Designing a minibinder against an LXG domain-containing protein

The target was an LXG domain-containing protein from Vagococcus martis.

Target sequence: MGGSTFYLKWYQSTNLQDEDMDNLVFGYYLLNQVEEQLKVAEKDDSKKTEENIHSLALKISTYSSKSGSDRGTKESQVLLNRYYSRLGQFGVNVAAENFNNIKSNIGEYQEDIKNIKSVQKQALEYYKINEDSLKQKK

Starting binder sequence: SSEEVVKILEILLKLVKETKDKKDLEALGSESYEYIVPVVKKIDPKDKNFEKITRTILQIIKHVQKRITGNPILMKGAAEILELLLEKNN

Predicted structure:
Amino acid sequence: MGGSTFYLKWYQSTNLQDEDMDNLVFGYYLLNQVEEQLKVAEKDDSKKTEENIHSLALKISTYSSKSGSDRGTKESQVLLNRYYSRLGQFGVNVAAENFNNIKSNIGEYQEDIKNIKSVQKQALEYYKINEDSLKQKK
Amino acid sequence: SSEEVVKILEILLKLVKETKDKKDLEALGSESYEYIVPVVKKIDPKDKNFEKITRTILQIIKHVQKRITGNPILMKGAAEILELLLEKNN
């Protein structure tokens, strides 16, 4: 709710479709969720944590692969597809790895997330999405 | 058998890693995805080789996507396989 005026202004200033908005928002939450599970994995060797990370990585890779867009303006397509491409590569890389290798290289995956969040921030800023409104929609 | 599927997928993964020509890799990726789709549709998630099969498929996708970008046929095929894998992991 806190971003309702922001959503209207964002829609009027871009040609972003409802589907692209949903994909951007879902990608934001999925990335935060996998980041949190990687923090858990630093201290937890459980099968549950392994299953959570694998499932989240599959969701990320599947969602980003289906989120590629030929809709909207050329500028919006370039920005969104860059974000989805990097998110998708991360998702497949994590989903393809066994848990021991993920744990042995956690820092590299956490750095990848940091870099993806930089691209994500650019997308949010371009579309004038207030991150506080995304936190409220959780 | 699921053991034979593992052997075939491992051969496909090796070929994907070794293929240097972009056009050859695009063709190999497309043919690999055509083989993989029915495999994922039929595999029982409780099969002893399910995790090995799943991981090998994801490695194939990873290596194709690393070198081939912007190919809509490969992107669509990978998305179908990833969606099927996600369904099997629920």

All structures and binding effects here were predicted rather than measured, and may be mistaken.

The first candidate, N89->A in binder helix 4, was predicted to bind worse than the start. N89 had rested against target L58, and alanine probably lacked the reach to do so, though the variant gave no reliable bound structure to check. The start remained the working design.

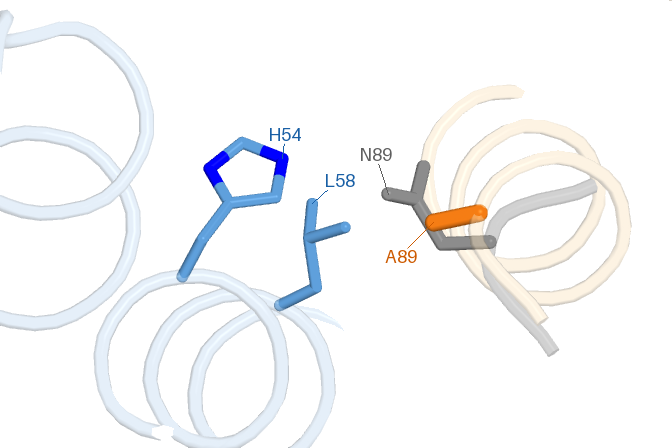
N89->A beside target H54 and L58, with the old side chain in gray, the new one in orange and target residues in blue. These views use one predicted model apiece and draw its polar contacts as dashes; a bond that most other predictions lack is treated as absent in the text.

With A78->K, also in helix 4, predicted affinity rose. Alanine had made no consistent contact, and lysine only grazed target S65. The benefit may have been indirect: in helix 3, binder R55 gained a hydrogen bond to the backbone of target E97, and binder Q65 settled against target Q89 and V92. K78 was kept.

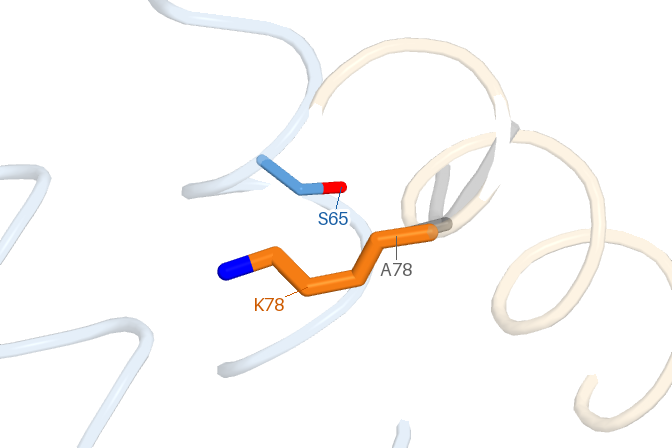
A78->K shown with target S65.

Q59->K in helix 3 lowered predicted affinity. The glutamine had lain against target A96 and hydrogen-bonded to both its backbone and target E97, whereas lysine merely brushed A96. A positive charge near a glutamate can look attractive, but the shorter amide apparently fitted this spot better. Q59 stayed.

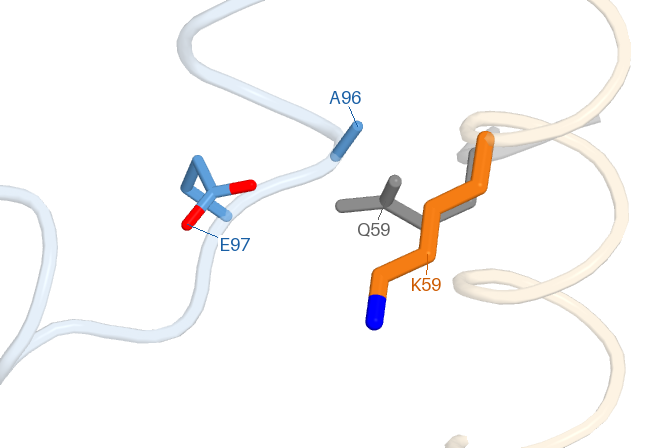
Q59->K next to target A96 and E97.

The next candidate paired Y33->F in helix 2 with A79->S in helix 4 and was predicted to bind better. Position 33 had no lasting contact in either form. A79 had only skimmed target S65, but serine's hydroxyl formed a hydrogen bond with it, and binder E83 gained packing against target K66. That bond was a plausible cause, although neither substitution was tried alone. Both entered the working design.

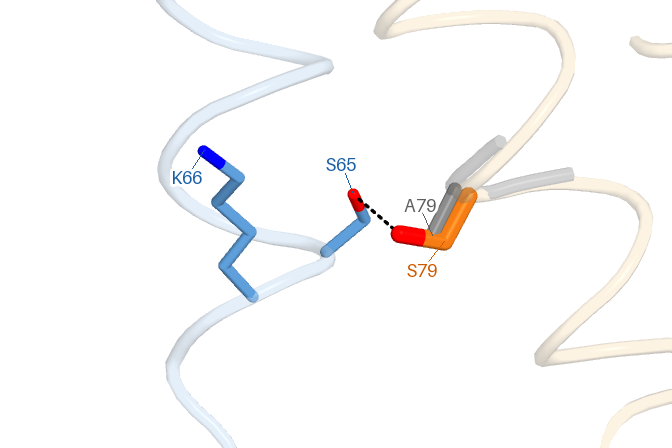
A79->S with target S65 and K66.

Predicted affinity fell with M75->K in helix 4. Methionine had not engaged the target consistently, and lysine made only glancing contact with target S65 and S67. Meanwhile binder L82 lost its packing against target V92, suggesting that a useful hydrophobic contact had been traded for very little. M75 was retained.

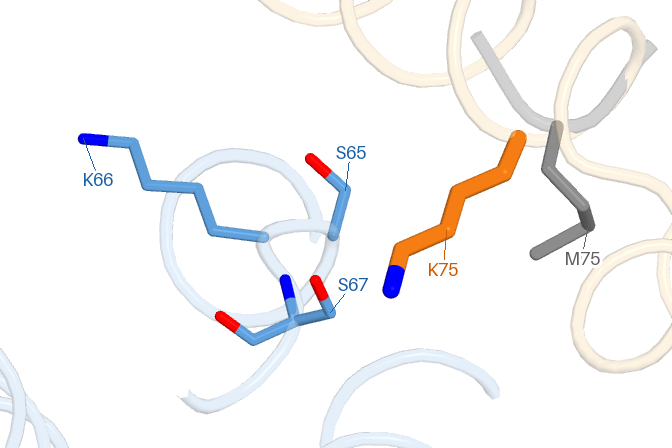
M75->K near target S65, K66 and S67.

Combining Q65->L in helix 3 with K78->A and L86->M in helix 4 gave a candidate predicted to bind far worse. It could not be placed reliably on the target. Previously, binder Q65 had contacted target Q89 and V92 and hydrogen-bonded to N93, binder K78 had grazed target V92, and binder L86 had covered target L58, K59 and T62. Leucine's side chain could not supply that hydrogen bond, and K78->A undid an earlier gain, but the blame could not be divided. None was kept.

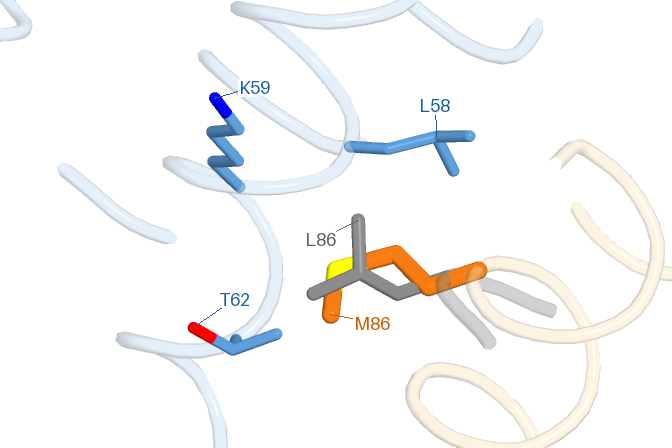
L86->M against target L58, K59 and T62.

E51->D in helix 3, together with I81->V and L86->Q in helix 4, raised predicted affinity. Position 51 lost a faint contact with target K47, and position 81 had no regular partner before or after. Q86 stayed against target K59 and T62, polar neighbours that may suit an amide, while giving up target L58.

Elsewhere, new hydrogen bonds joined binder R55 to the backbone of target A95 and binder E83 to target S65. The bond from binder S79 to target S65 disappeared, as did the backbone bond between binder L82 and target T62 and the packing of binder E83 against target K66. No single cause stood out from this rearrangement, and all three substitutions were carried forward.

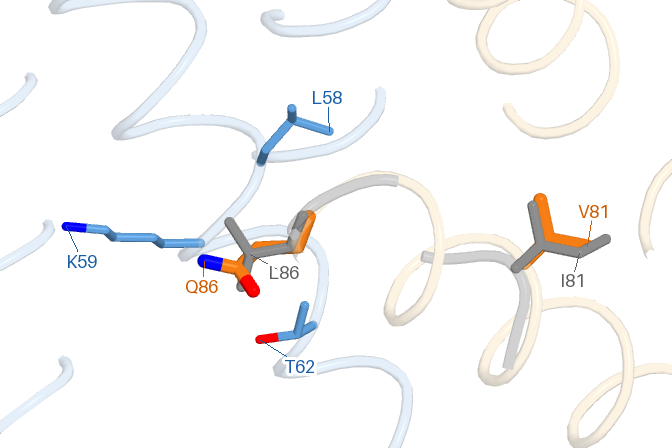
L86->Q and I81->V with target L58, K59 and T62.

K66->R in binder helix 3 left predicted affinity about the same. Lysine had leaned on target Q89, and arginine hydrogen-bonded to it instead. Surface hydrogen bonds compete with water, which may be why this one brought no clear gain. The working design kept its lysine.

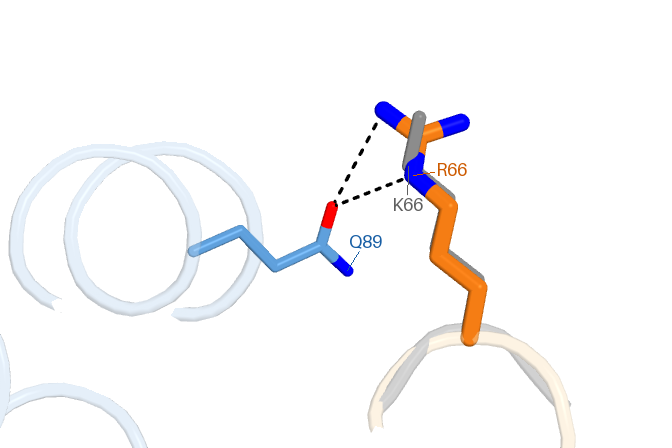
Binder K66->R beside target Q89.

A candidate carrying only Q86->N was predicted to bind better. Both amides sat against target K59 and T62, so the contacts did not explain the difference. Asparagine is one methylene shorter and may have held the same position with less flexibility to lose. N86 joined the working design.

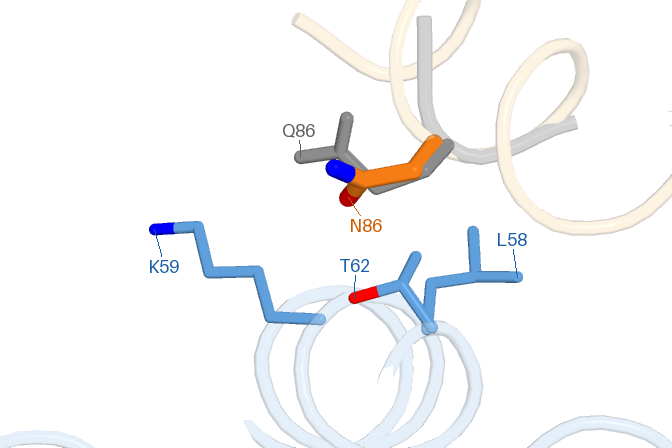
Q86->N facing target L58, K59 and T62.

When L82->F and E83->D were made together in helix 4, predicted affinity fell. Phenylalanine kept leucine's contacts with target S61 and V92 and added T62, but the shorter aspartate lost glutamate's packing against target T62 and its hydrogen bond to target S65.

Binder Q65 and K78 gained hydrogen bonds to target S64, and binder M75 met target S65. However, packing was lost between binder K62 and target A96, and between binder Q65 and target Q89 and V92. The larger ring, the shorter acid or both may have shifted helix 3 from its seat. The pair was dropped.

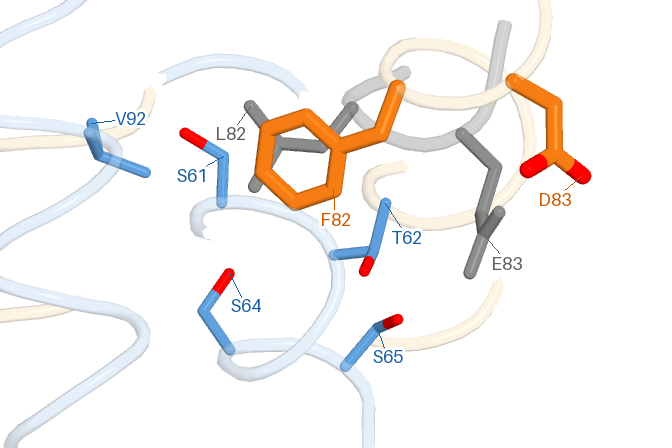
L82->F and E83->D among target S61, T62, S64, S65 and V92.

L82->W, N86->D and N89->Q, all in helix 4, sent predicted affinity sharply down, and no dependable complex emerged. In the working design, L82 lay against target S61 and V92, N86 met target K59 and T62, and N89 hydrogen-bonded to target S55 while touching target L58. The bulky indole, the new charge or the longer amide could each have disturbed this row of contacts. All three were discarded.

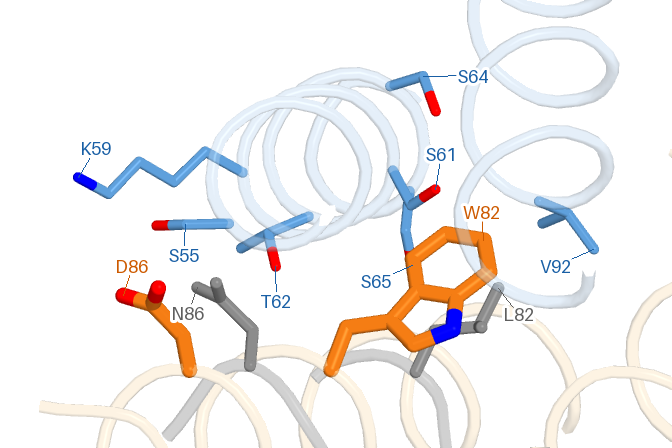
L82->W and N86->D with nearby target residues including K59, S61, T62 and V92.

Another candidate combined L58->K in helix 3 with L82->I and L85->F in helix 4, and was predicted to bind much worse. Binder L58 had occupied a hydrophobic patch of target L58, A95 and A96, binder L82 had met target S61 and V92, and binder L85 had just reached target L58. Burying a charge in that patch would probably be costly, but with three changes and no trustworthy bound structure, this remained an inference. The working design was unchanged.

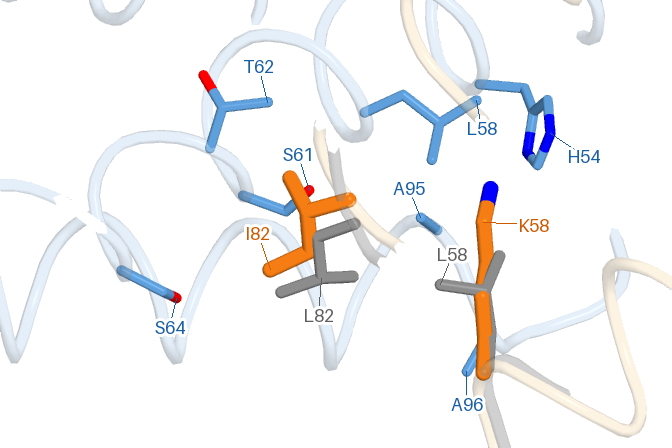
Binder L58->K and L82->I, overlaid on the earlier design's pose, near target L58, S61, A95 and A96.

I8->V in helix 1 made no appreciable difference to predicted affinity. Neither side chain held a contact with the target, so removing one carbon there presumably left the interface alone. I8 was retained.

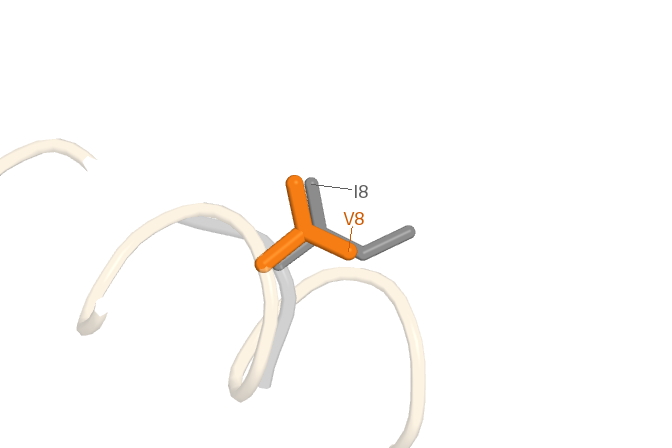
I8->V, with no target residue close enough to be drawn.

Predicted affinity fell steeply with L58->F, S79->D and L85->Q, and the binder's placement became uncertain. A rigid ring may have crowded the patch where binder L58 sat. Binder S79, which by then hydrogen-bonded to the backbone of target S64 and lay against target S65, lost its hydroxyl, while the marginal contact residue L85 became polar. Their effects could not be separated, and none was adopted.

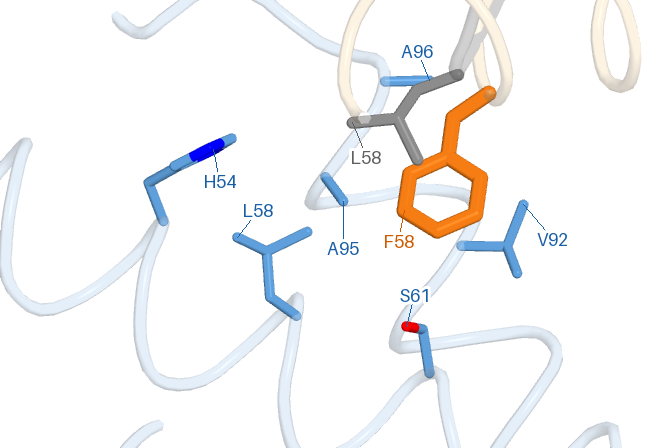
Binder L58->F surrounded by target H54, L58, S61, V92, A95 and A96.

The N86->T candidate was predicted to bind worse. In place of asparagine's packing against target K59 and T62, threonine hydrogen-bonded to target T62 and the backbone of target L58. Further along the helix, though, binder S79 lost its contacts with target S64 and S65, and binder E83 lost its bond to target S65. The local gains seemed to come at the neighbours' expense, and N86 stayed.

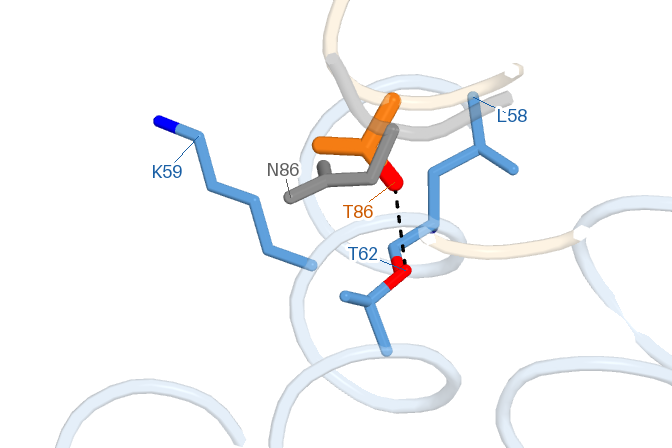
N86->T alongside target L58, K59 and T62.

On its own, Q65->K in helix 3 caused a large fall in predicted affinity. Glutamine had rested on target Q89 and V92 and hydrogen-bonded to target N93, whereas the lysine variant had no convincing bound arrangement. A neutral amide able to both donate and accept hydrogen bonds appeared important here, which also fitted the earlier candidate containing Q65->L. Q65 was kept.

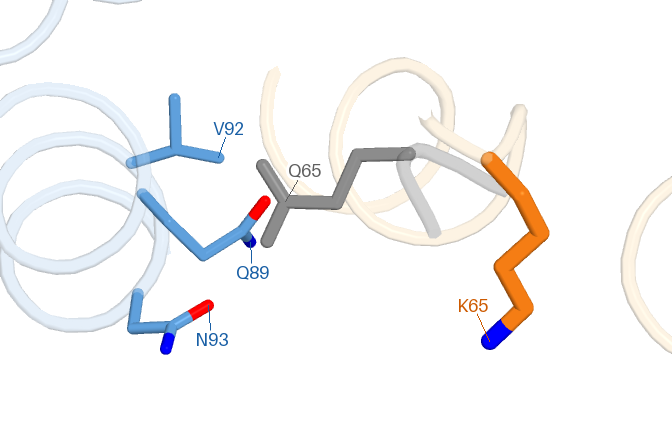
Q65->K with target Q89, V92 and N93.

L58->R and K62->Y in helix 3, plus L85->V in helix 4, produced a candidate predicted to bind far worse, with no reliable placement. Arginine put a charge where binder L58 had met the hydrophobic patch. Tyrosine could not reproduce the salt bridge to target E97 made by binder K62, which had also rested on target A96, and valine shortened a side chain that scarcely reached target L58. Any of these could have contributed, and none was carried forward.

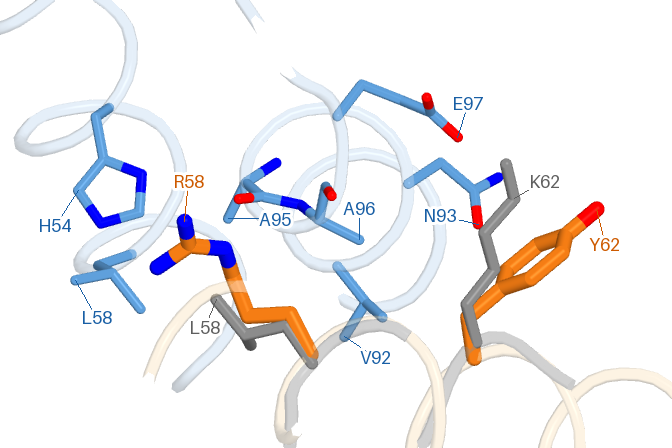
Binder L58->R and K62->Y, overlaid on the earlier design's pose, near target L58, A95, A96 and E97.

The best design overall carried Y33->F, E51->D, A78->K, A79->S, I81->V and L86->N, the last reached by way of glutamine. It was predicted to bind far better than the start, with a confidently modelled interface.

Final binder sequence: SSEEVVKILEILLKLVKETKDKKDLEALGSESFEYIVPVVKKIDPKDKNFDKITRTILQIIKHVQKRITGNPILMKGKSEVLELLNEKNN

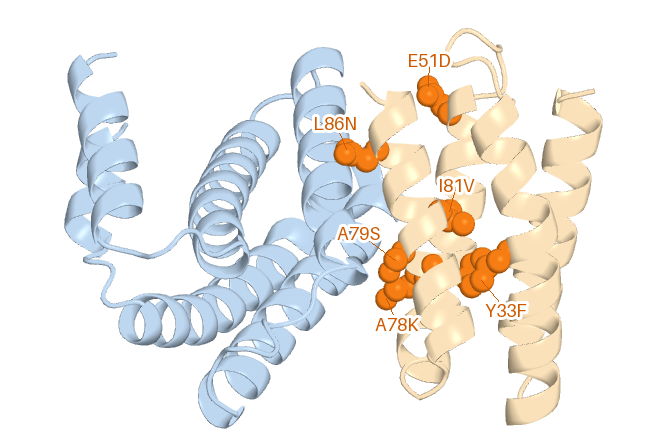
The whole final complex, with the target in pale blue, the binder in pale orange and side chains that differ from the start as orange spheres.

Taken together, the predictions favored a binder that met this target with helices 3 and 4, using a small aliphatic centre ringed by polar contacts. That centre comprised binder L58 against target L58, A95 and A96, and binder I61 and L82 against target V92. On helix 3, they favored glutamines at 59 and 65, hydrogen-bonding to target A96 and E97 and to target N93 respectively. Basic residues at binder 55 and 62 supplied salt bridges to target E50 and E97.

On helix 4, the favored design had lysine at 78, a small hydroxyl at 79 near target S64, a glutamate at 83 long enough to reach target S65, and compact asparagines at 86, against target K59 and T62, and at 89, against target S55 and L58. The predictions argued against lysine at binder 59, 65 or 75, threonine at 86 and alanine at 89. They also suggested avoiding charged or aromatic residues at binder 58 and aromatic or beta-branched ones at 82, although those were only ever tried alongside other substitutions.